A tryptophan on one of the target's helices offers a broad aromatic surface at the heart of this site, with acidic, polar and aliphatic side chains around it. The target is a carrier domain-containing protein from a Fulvivirga species, and the binder is an antibody Fv, numbered sequentially along each chain. Structures and binding changes alike are computed, not measured.

Target sequence: MKVMQKVTKEYLVEWIKKEISHETGIEVPLVDVHTELINFRIDSIQTGAILQKLEKVLNLELGILMFWDYPTIDKLTDYLIEEINKKS

Starting design: VH: QVHLVQSGAEVKKPGASVKVSCKASGYTFTDRIMHWVRQAPGQRLEWMGWITGRIGRTRYSQKFQDRVTITRDTSASTAYMELSSLRSEDTAVYYCALNPGDSLFIVLGIWGQGTMVTVSS VL: DIVMTQSPDSLAVSLGERATINCKSSQNILSNHNGLNYLAWYQQKPGQPPKLLFYWASTRASGVPDRFSGSGSGTDFTLTISSLQAEDVAVYYCHQGYLYTATFGGGTKVEIK

The predicted pose of the binder on its target:
Amino acid sequence: MKVMQKVTKEYLVEWIKKEISHETGIEVPLVDVHTELINFRIDSIQTGAILQKLEKVLNLELGILMFWDYPTIDKLTDYLIEEINKKS
Amino acid sequence: QVHLVQSGAEVKKPGASVKVSCKASGYTFTDRIMHWVRQAPGQRLEWMGWITGRIGRTRYSQKFQDRVTITRDTSASTAYMELSSLRSEDTAVYYCALNPGDSLFIVLGIWGQGTMVTVSS
Amino acid sequence: DIVMTQSPDSLAVSLGERATINCKSSQNILSNHNGLNYLAWYQQKPGQPPKLLFYWASTRASGVPDRFSGSGSGTDFTLTISSLQAEDVAVYYCHQGYLYTATFGGGTKVEIK
Repeated sequence: MKVMQKVTKEYLVEWIKKEISHETGIEVPLVDVHTELINFRIDSIQTGAILQKLEKVLNLELGILMFWDYPTIDKLTDYLIEEINKKS
Repeated sequence: QVHLVQSGAEVKKPGASVKVSCKASGYTFTDRIMHWVRQAPGQRLEWMGWITGRIGRTRYSQKFQDRVTITRDTSASTAYMELSSLRSEDTAVYYCALNPGDSLFIVLGIWGQGTMVTVSS
Repeated sequence: DIVMTQSPDSLAVSLGERATINCKSSQNILSNHNGLNYLAWYQQKPGQPPKLLFYWASTRASGVPDRFSGSGSGTDFTLTISSLQAEDVAVYYCHQGYLYTATFGGGTKVEIK
């Protein structure tokens, strides 16, 4: 009933792990949330694709600067939860 | 037009610190990434690090990470680079430069005029 | 760190002749997905800050004359000035900007005859 009304950090972490896995070929359990995104060798086009999907799924306006500010899945998902909560 | 205006030349003794400022105008300061690059006389350009305008996240070159601190003041649209424990080999021109922040590629399209820092005994 | 090696260190070329500057990276800086290289070229004249010439290896920055061209991929890159002009006397630097870090090449000084 209200399962999709509140996005959790755990949901976002798993979602982003899947996207990085698709872009890099790294298996999902091996995508470490504390590893900086640059260590997965993802580039600007891959990053842009992930960004576009995130904006659509979350109905948010985000920017690629987000990845400079929050360069790990752990930090990025904390930020995303804050942004989601602002739209209350 | 986008402009970067740096603080004036400085003369320092070994062991001191220097703090160079870079005032930005012509863009939304929080939308871009400020870099610092130095050049000793007759030497190559050396990238020192960057700071994001929005939250002030930094990354430093491994060479400088123990001595450099990059900060910013968003209300003043100004970035700062402080280098501590100065040595004579730190004598150089120090530049601020802008990265658009629209990709993960470091590209330095707009540069400040440079600040000469001389370290002499 | 990715090391950028330029050659030659200096180059003397007659007016109107071709100048060729090479840059080699210690690691592959080509994107696996889109074929874009994380390489930029800069021109620096005495007493001035650097000026961006090319990014993504071959994309011309605004205001850069047509006689300049950037080429190469992966680890080997070239900046070419097809017909050297007096105002092209400068030091030229290649620069990698891959993965949140940057390093510059040692520079190539271009002079007339």

At the outset, heavy Ile33, Trp50, Thr52, Leu104 and Ile106 and light Tyr100 surround that tryptophan, the target's Trp68. Heavy CDR-H2 also meets the target's Glu36, Asp69 and Tyr70, while light CDR-L1 lies along target residues Asp43 to Gln46. Each step is made on, and compared with, the working design, the best so far.

## Step 1: heavy 106, light 31

With valine in place of heavy Ile106 and glycine in place of light Ser31, predicted binding is unchanged. The shorter valine only grazes the target's Trp68, and glycine gives up serine's hydrogen bond to the target's Asp43. Light His33 and Asn34 gain backbone hydrogen bonds with Asp43, which may compensate. Neither mutation is kept.

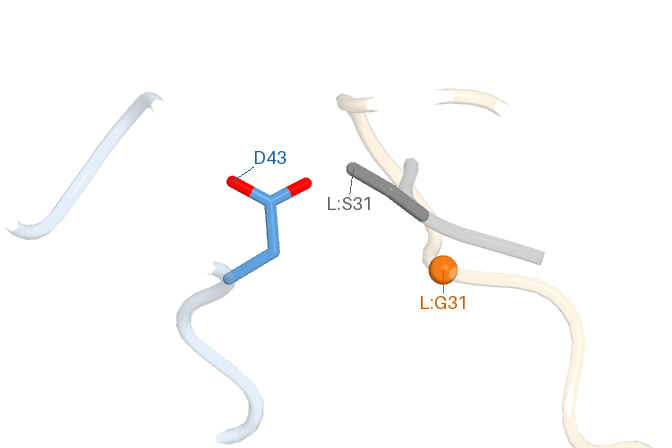
Glycine in place of light Ser31 beside Asp43, with the old side chain gray, the new residue orange and the target blue. Here and below, any dashes link polar atoms that lie close in one sampled model; the text follows the consensus of the predictions, so the two can differ.

## Step 2: heavy 54 and 104

Leucine in place of heavy Arg54, with phenylalanine in place of heavy Leu104, is predicted to diminish binding. The variant cannot be placed with confidence, so only the old contacts offer clues. Arg54 forms a salt bridge with the target's Asp69 and a hydrogen bond to its Tyr70, neither available to a leucine side chain. Leu104 rests against the target's Thr47 and Trp68, where a ring may fit poorly. Both mutations are dropped.

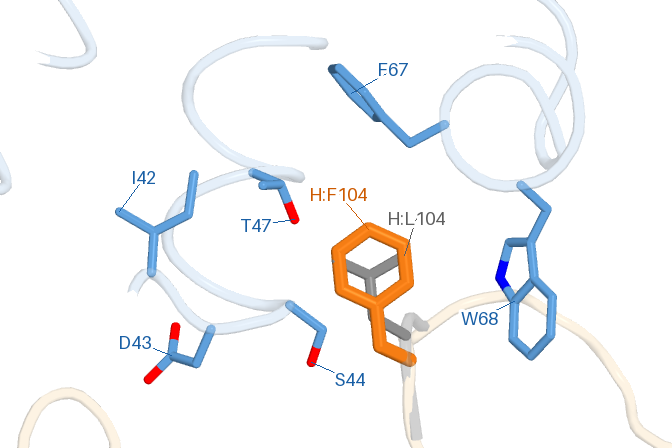
Phenylalanine in place of heavy Leu104, near the target's Ser44, Thr47 and Trp68.

## Step 3: heavy 104, light 98

A variant with isoleucine in place of heavy Leu104 and tryptophan in place of light Tyr98 underperforms in silico. Its pose is uncertain. Isoleucine branches closer to the backbone, which could disturb this position's backbone hydrogen bond with the target's Ser44. Tryptophan adds bulk where tyrosine only brushes the target's Arg41. The starting design stays.

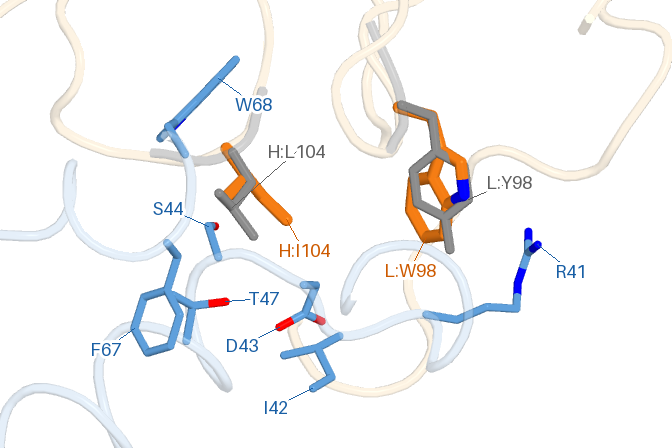
Isoleucine in place of heavy Leu104 and tryptophan in place of light Tyr98, near the target's Arg41, Ser44 and Trp68.

## Step 4: heavy 54 and 106

Predicted affinity decreases with leucine in place of heavy Arg54 and methionine in place of heavy Ile106. No reliable pose emerges. The leucine is shared with step 2, making the missing salt bridge to the target's Asp69 a natural suspect, though methionine could also alter packing on its Trp68. The pair is discarded.

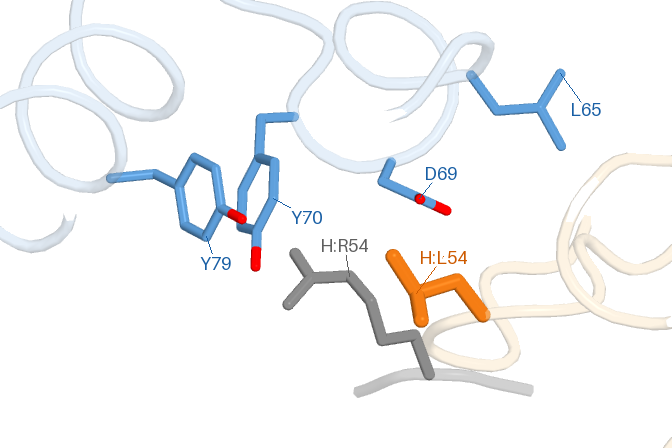
Leucine in place of heavy Arg54, near the target's Asp69, Tyr70 and Tyr79.

## Step 5: heavy 55 and 102

Threonine in place of heavy Ile55 and serine in place of heavy Asp102 reduce predicted binding. Ile55 lies against the target's Asp69 and Tyr70, which a smaller, polar threonine may cover less well. Asp102 hardly reaches the target's Ile64. Without a trustworthy new pose the cause stays open, and neither is retained.

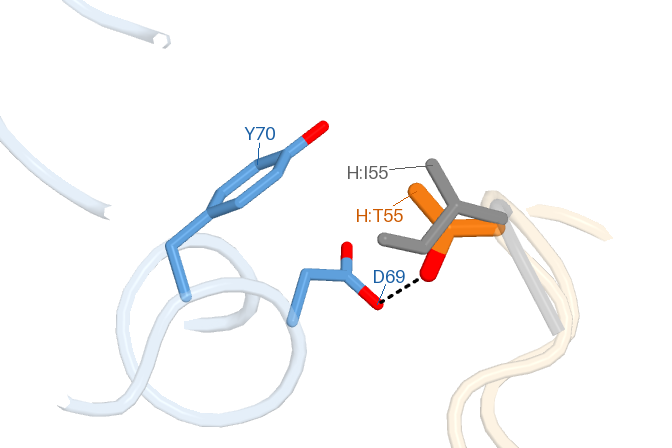
Threonine in place of heavy Ile55, beside the target's Asp69 and Tyr70.

## Step 6: heavy 106, light 32

Glutamate in place of heavy Ile106 and aspartate in place of light Asn32 leave predicted affinity about level. Glutamate trades packing on the target's Trp68 for a hydrogen bond to its Ser44, while aspartate makes no lasting contact. Heavy Leu104 loses its packing, but heavy Phe105 settles against the target's Ile64 and Leu65. These exchanges seem to cancel, and the working design stands.

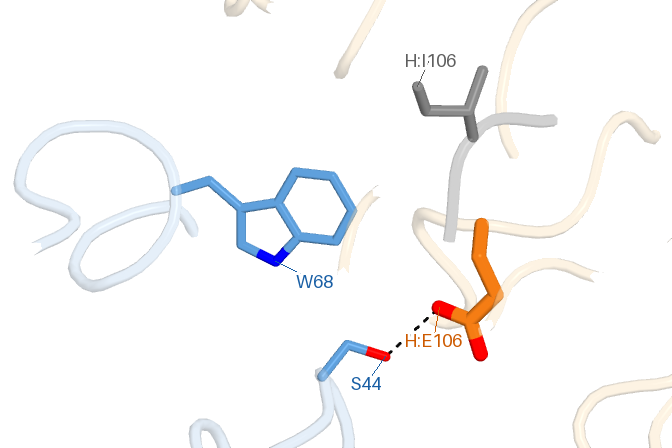
Glutamate in place of heavy Ile106, with the target's Ser44 and Trp68.

## Step 7: light 31 and 33

Predicted binding is essentially the same with asparagine in place of light Ser31 and serine in place of light His33. Position 31 moves its hydrogen bond from the target's Asp43 to the backbone of its Arg41. The small serine loses histidine's hydrogen bond and packing with the target's Gln46. Neither original hydrogen bond looks essential, and the mutations are not kept.

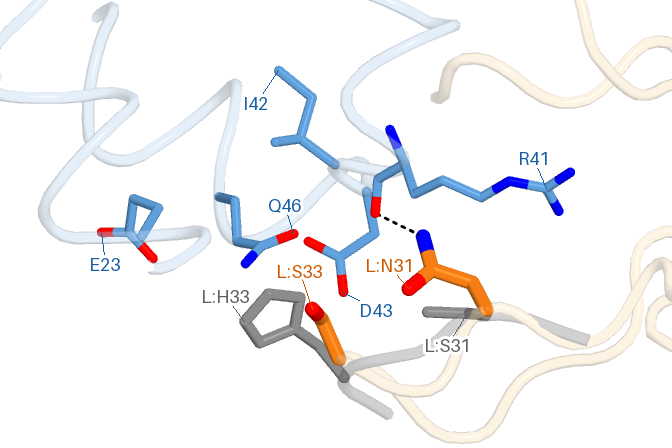
Asparagine in place of light Ser31 and serine in place of light His33 near the target's Arg41, Asp43 and Gln46, with the old binder overlaid on the new pose.

## Step 8: heavy 101, light 98

Methionine in place of heavy Gly101, together with glutamine in place of light Tyr98, performs on a par with the working design in silico. Methionine finds no stable partner on the target. Glutamine gains a backbone hydrogen bond with the target's Ser44, and light Tyr38 adds contacts with its Asp43 and Ile45. The contacts do not explain why these gains bring no benefit. Both are set aside.

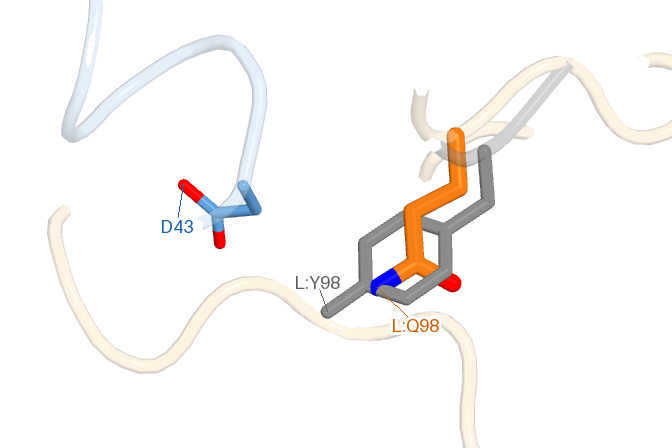
Glutamine in place of light Tyr98 near the target's Asp43, with the old binder superimposed on the new pose.

## Step 9: heavy 104, light 38

Arginine in place of heavy Leu104 and phenylalanine in place of light Tyr38 are predicted to boost binding greatly. Arginine keeps the backbone hydrogen bond with the target's Ser44 but gives up leucine's packing on its Thr47 and Trp68. Phenylalanine, lacking tyrosine's hydroxyl, loses a hydrogen bond to the Ser44 backbone and now packs against the target's Ile45 as well as Asp43.

Light Ser31 and Trp56 also close on Ile45, and light His33 reaches the target's Ala49. Better burial of the hydrophobic Ile45 is a plausible explanation, though neither mutation is tested alone. This becomes the working design.

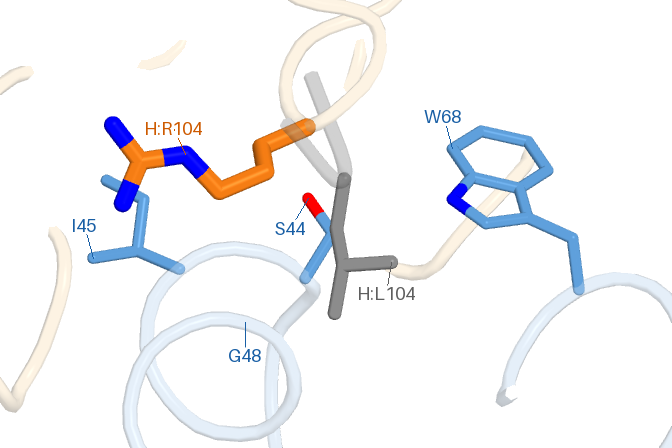
Arginine in place of heavy Leu104 near the target's Ser44, Ile45 and Trp68, with the old binder overlaid on the new pose.

## Step 10: heavy 105, light 33

Predicted affinity increases with valine in place of heavy Phe105 and lysine in place of light His33. Position 105 touches the target only lightly before and after. Histidine's hydrogen bond to the target's Glu23 becomes a salt bridge with lysine, whose long chain preserves the packing on the target's Ile45, Gln46 and Ala49. That pairing may outweigh the nearby like charge of the target's Lys53. Heavy Arg54 also gains a hydrogen bond to the target's Tyr79. Both mutations are carried forward.

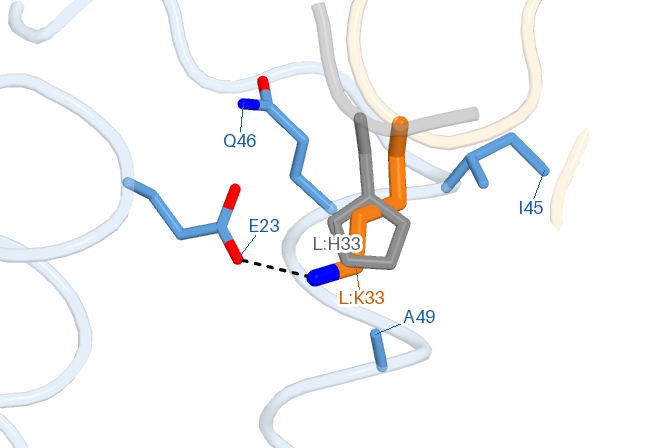
Lysine in place of light His33, with the target's Glu23, Ile45, Gln46 and Ala49.

## Step 11: light 98 and 99

With serine in place of light Tyr98 and lysine in place of light Leu99, predicted binding is sharply reduced. In the working design both residues pack on the target's Asp43, and Leu99 also on its Arg41. Serine barely reaches Asp43, and lysine lies against the target's Ile38 instead, perhaps repelled by Arg41. Heavy Arg54 and Arg57 lose hydrogen bonds too, suggesting a wider disturbance. The pair is dropped.

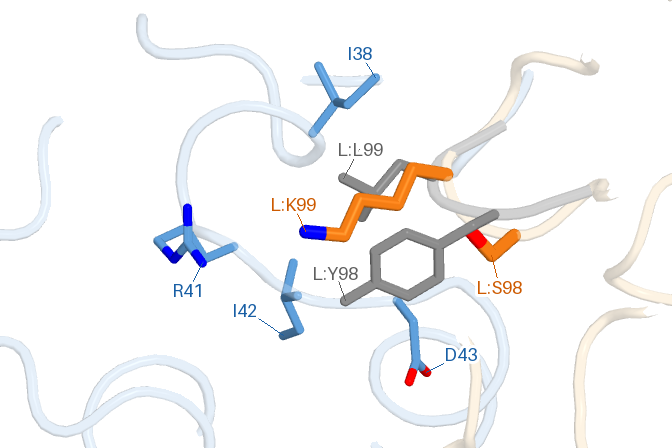
Serine in place of light Tyr98 and lysine in place of light Leu99, near the target's Ile38, Arg41 and Asp43.

## Step 12: heavy 103 and 106

Tyrosine in place of heavy Ser103, combined with valine in place of heavy Ile106, underperforms in silico. The two positions still pack on the target's Ile64 and Trp68 respectively, so local contacts explain little. Heavy Arg54 loses its packing on the target's Asp69 and its hydrogen bond to Tyr79, a possible indirect cost. Neither mutation is adopted.

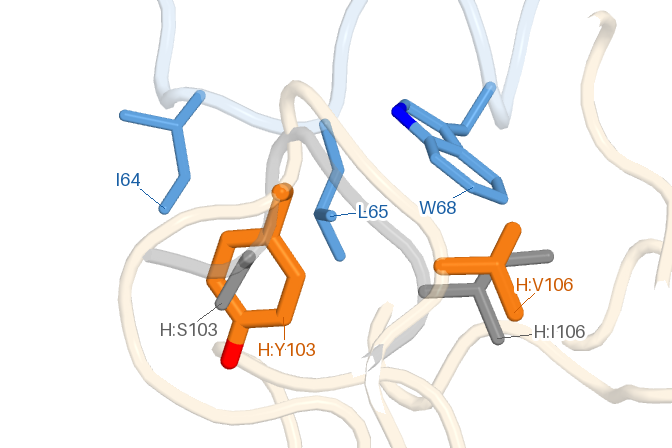
Tyrosine in place of heavy Ser103 and valine in place of heavy Ile106, near the target's Ile64, Leu65 and Trp68.

## Step 13: heavy 54, light 31

Predicted affinity decreases steeply with lysine in place of heavy Arg54 and phenylalanine in place of light Ser31. The complex has no dependable pose. Lysine keeps the charge but may be unable to engage the target's Asp69, Tyr70 and Tyr79 together, as arginine's flat guanidinium group does. Phenylalanine could also crowd the target's Asp43, where the smaller glycine and asparagine were tolerated. The working design stays.

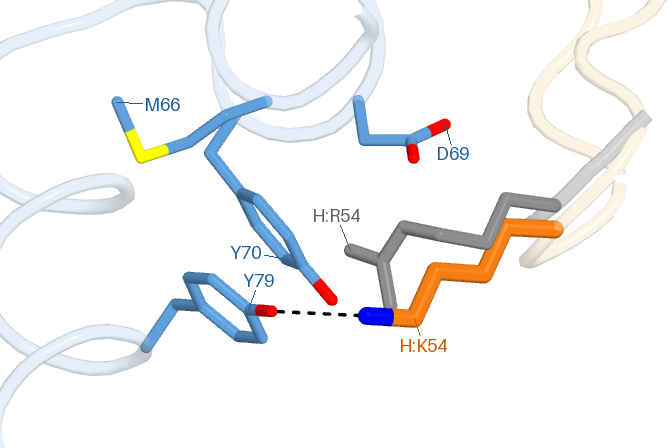
Lysine in place of heavy Arg54, near the target's Asp69, Tyr70 and Tyr79.

## Step 14: heavy 50 and 57

Glutamate in place of heavy Trp50 and methionine in place of heavy Arg57 are predicted to diminish binding severely. The new arrangement is uncertain. Glutamate puts a charge where an aromatic ring packed on the target's Trp68. Methionine's side chain can reproduce neither arginine's salt bridge with the target's Glu36 nor its hydrogen bond to the Trp68 backbone. Both are discarded.

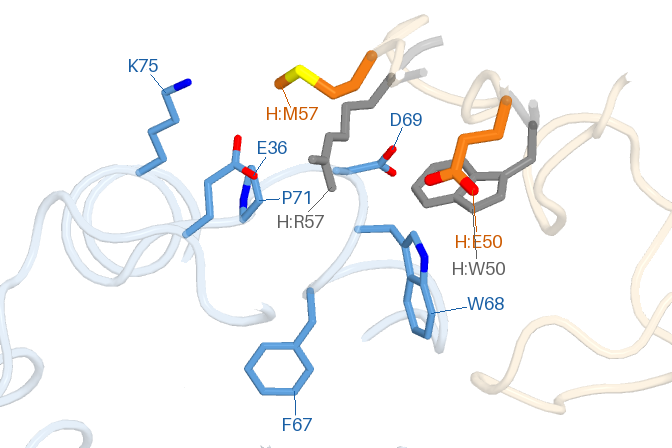
Glutamate in place of heavy Trp50 and methionine in place of heavy Arg57, near the target's Glu36, Trp68 and Asp69.

## Step 15: heavy 57, light 34

A variant with asparagine in place of heavy Arg57 and glutamate in place of light Asn34 outperforms the working design in silico. Asparagine keeps the hydrogen bond to the backbone of the target's Trp68 and the packing on its Asp69, while giving up contact with its Glu36 and Pro71. That salt bridge to Glu36 thus appears dispensable. Position 34 packs on the target's Ile45 as before, so the contacts leave the gain unexplained. Both mutations are kept.

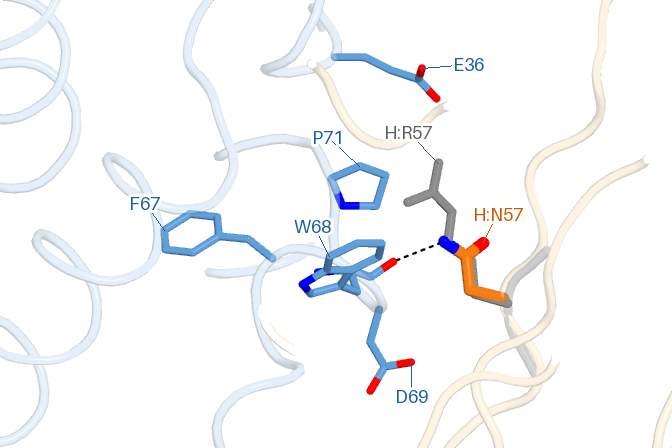
Asparagine in place of heavy Arg57, near the target's Glu36, Trp68, Asp69 and Pro71.

## The design and its target

The best design is that of step 15, with a confidently modelled interface and far better predicted binding than the start. It carries heavy Asn57, Arg104 and Val105 and light Lys33, Glu34 and Phe38.

Final design: VH: QVHLVQSGAEVKKPGASVKVSCKASGYTFTDRIMHWVRQAPGQRLEWMGWITGRIGNTRYSQKFQDRVTITRDTSASTAYMELSSLRSEDTAVYYCALNPGDSRVIVLGIWGQGTMVTVSS VL: DIVMTQSPDSLAVSLGERATINCKSSQNILSNKEGLNFLAWYQQKPGQPPKLLFYWASTRASGVPDRFSGSGSGTDFTLTISSLQAEDVAVYYCHQGYLYTATFGGGTKVEIK

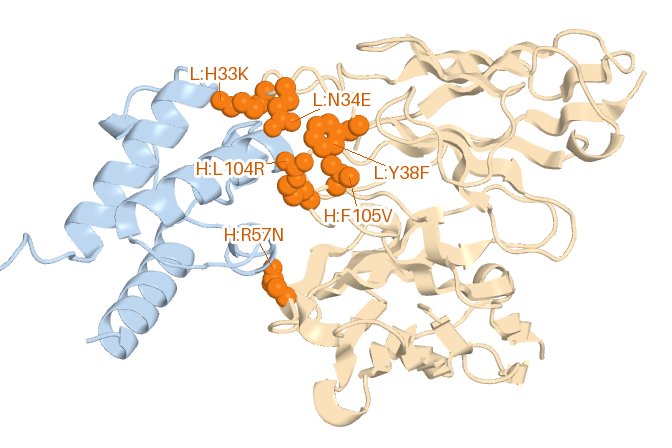
The whole final complex, with the target pale blue, the binder pale orange and side chains that differ from the start as orange spheres.

Because mutations come in pairs, preferences at single positions are inferences. Around the target's Trp68, the predictions favor aromatic and aliphatic packing from heavy Ile33, Trp50 and Ile106 and light Tyr100, with a hydrogen-bond donor such as asparagine at heavy 57. They favor arginine at heavy 54 for the target's Asp69, Tyr70 and Tyr79, supported by heavy Thr52 and Ile55, while heavy Arg59 pairs with the target's Glu36.

Across the site, they favor phenylalanine at light 38 against the target's Ile45, arginine at heavy 104 with its backbone bond to the target's Ser44, and lysine at light 33 facing the target's Glu23. Light Tyr98 and Leu99 cover the target's Asp43.

The predictions argue against replacing heavy Arg54, even with lysine. They also disfavor the combinations that put a charge at heavy 50 or light 99, a ring at light 31 or heavy 103, threonine at heavy 55, or phenylalanine or isoleucine at heavy 104.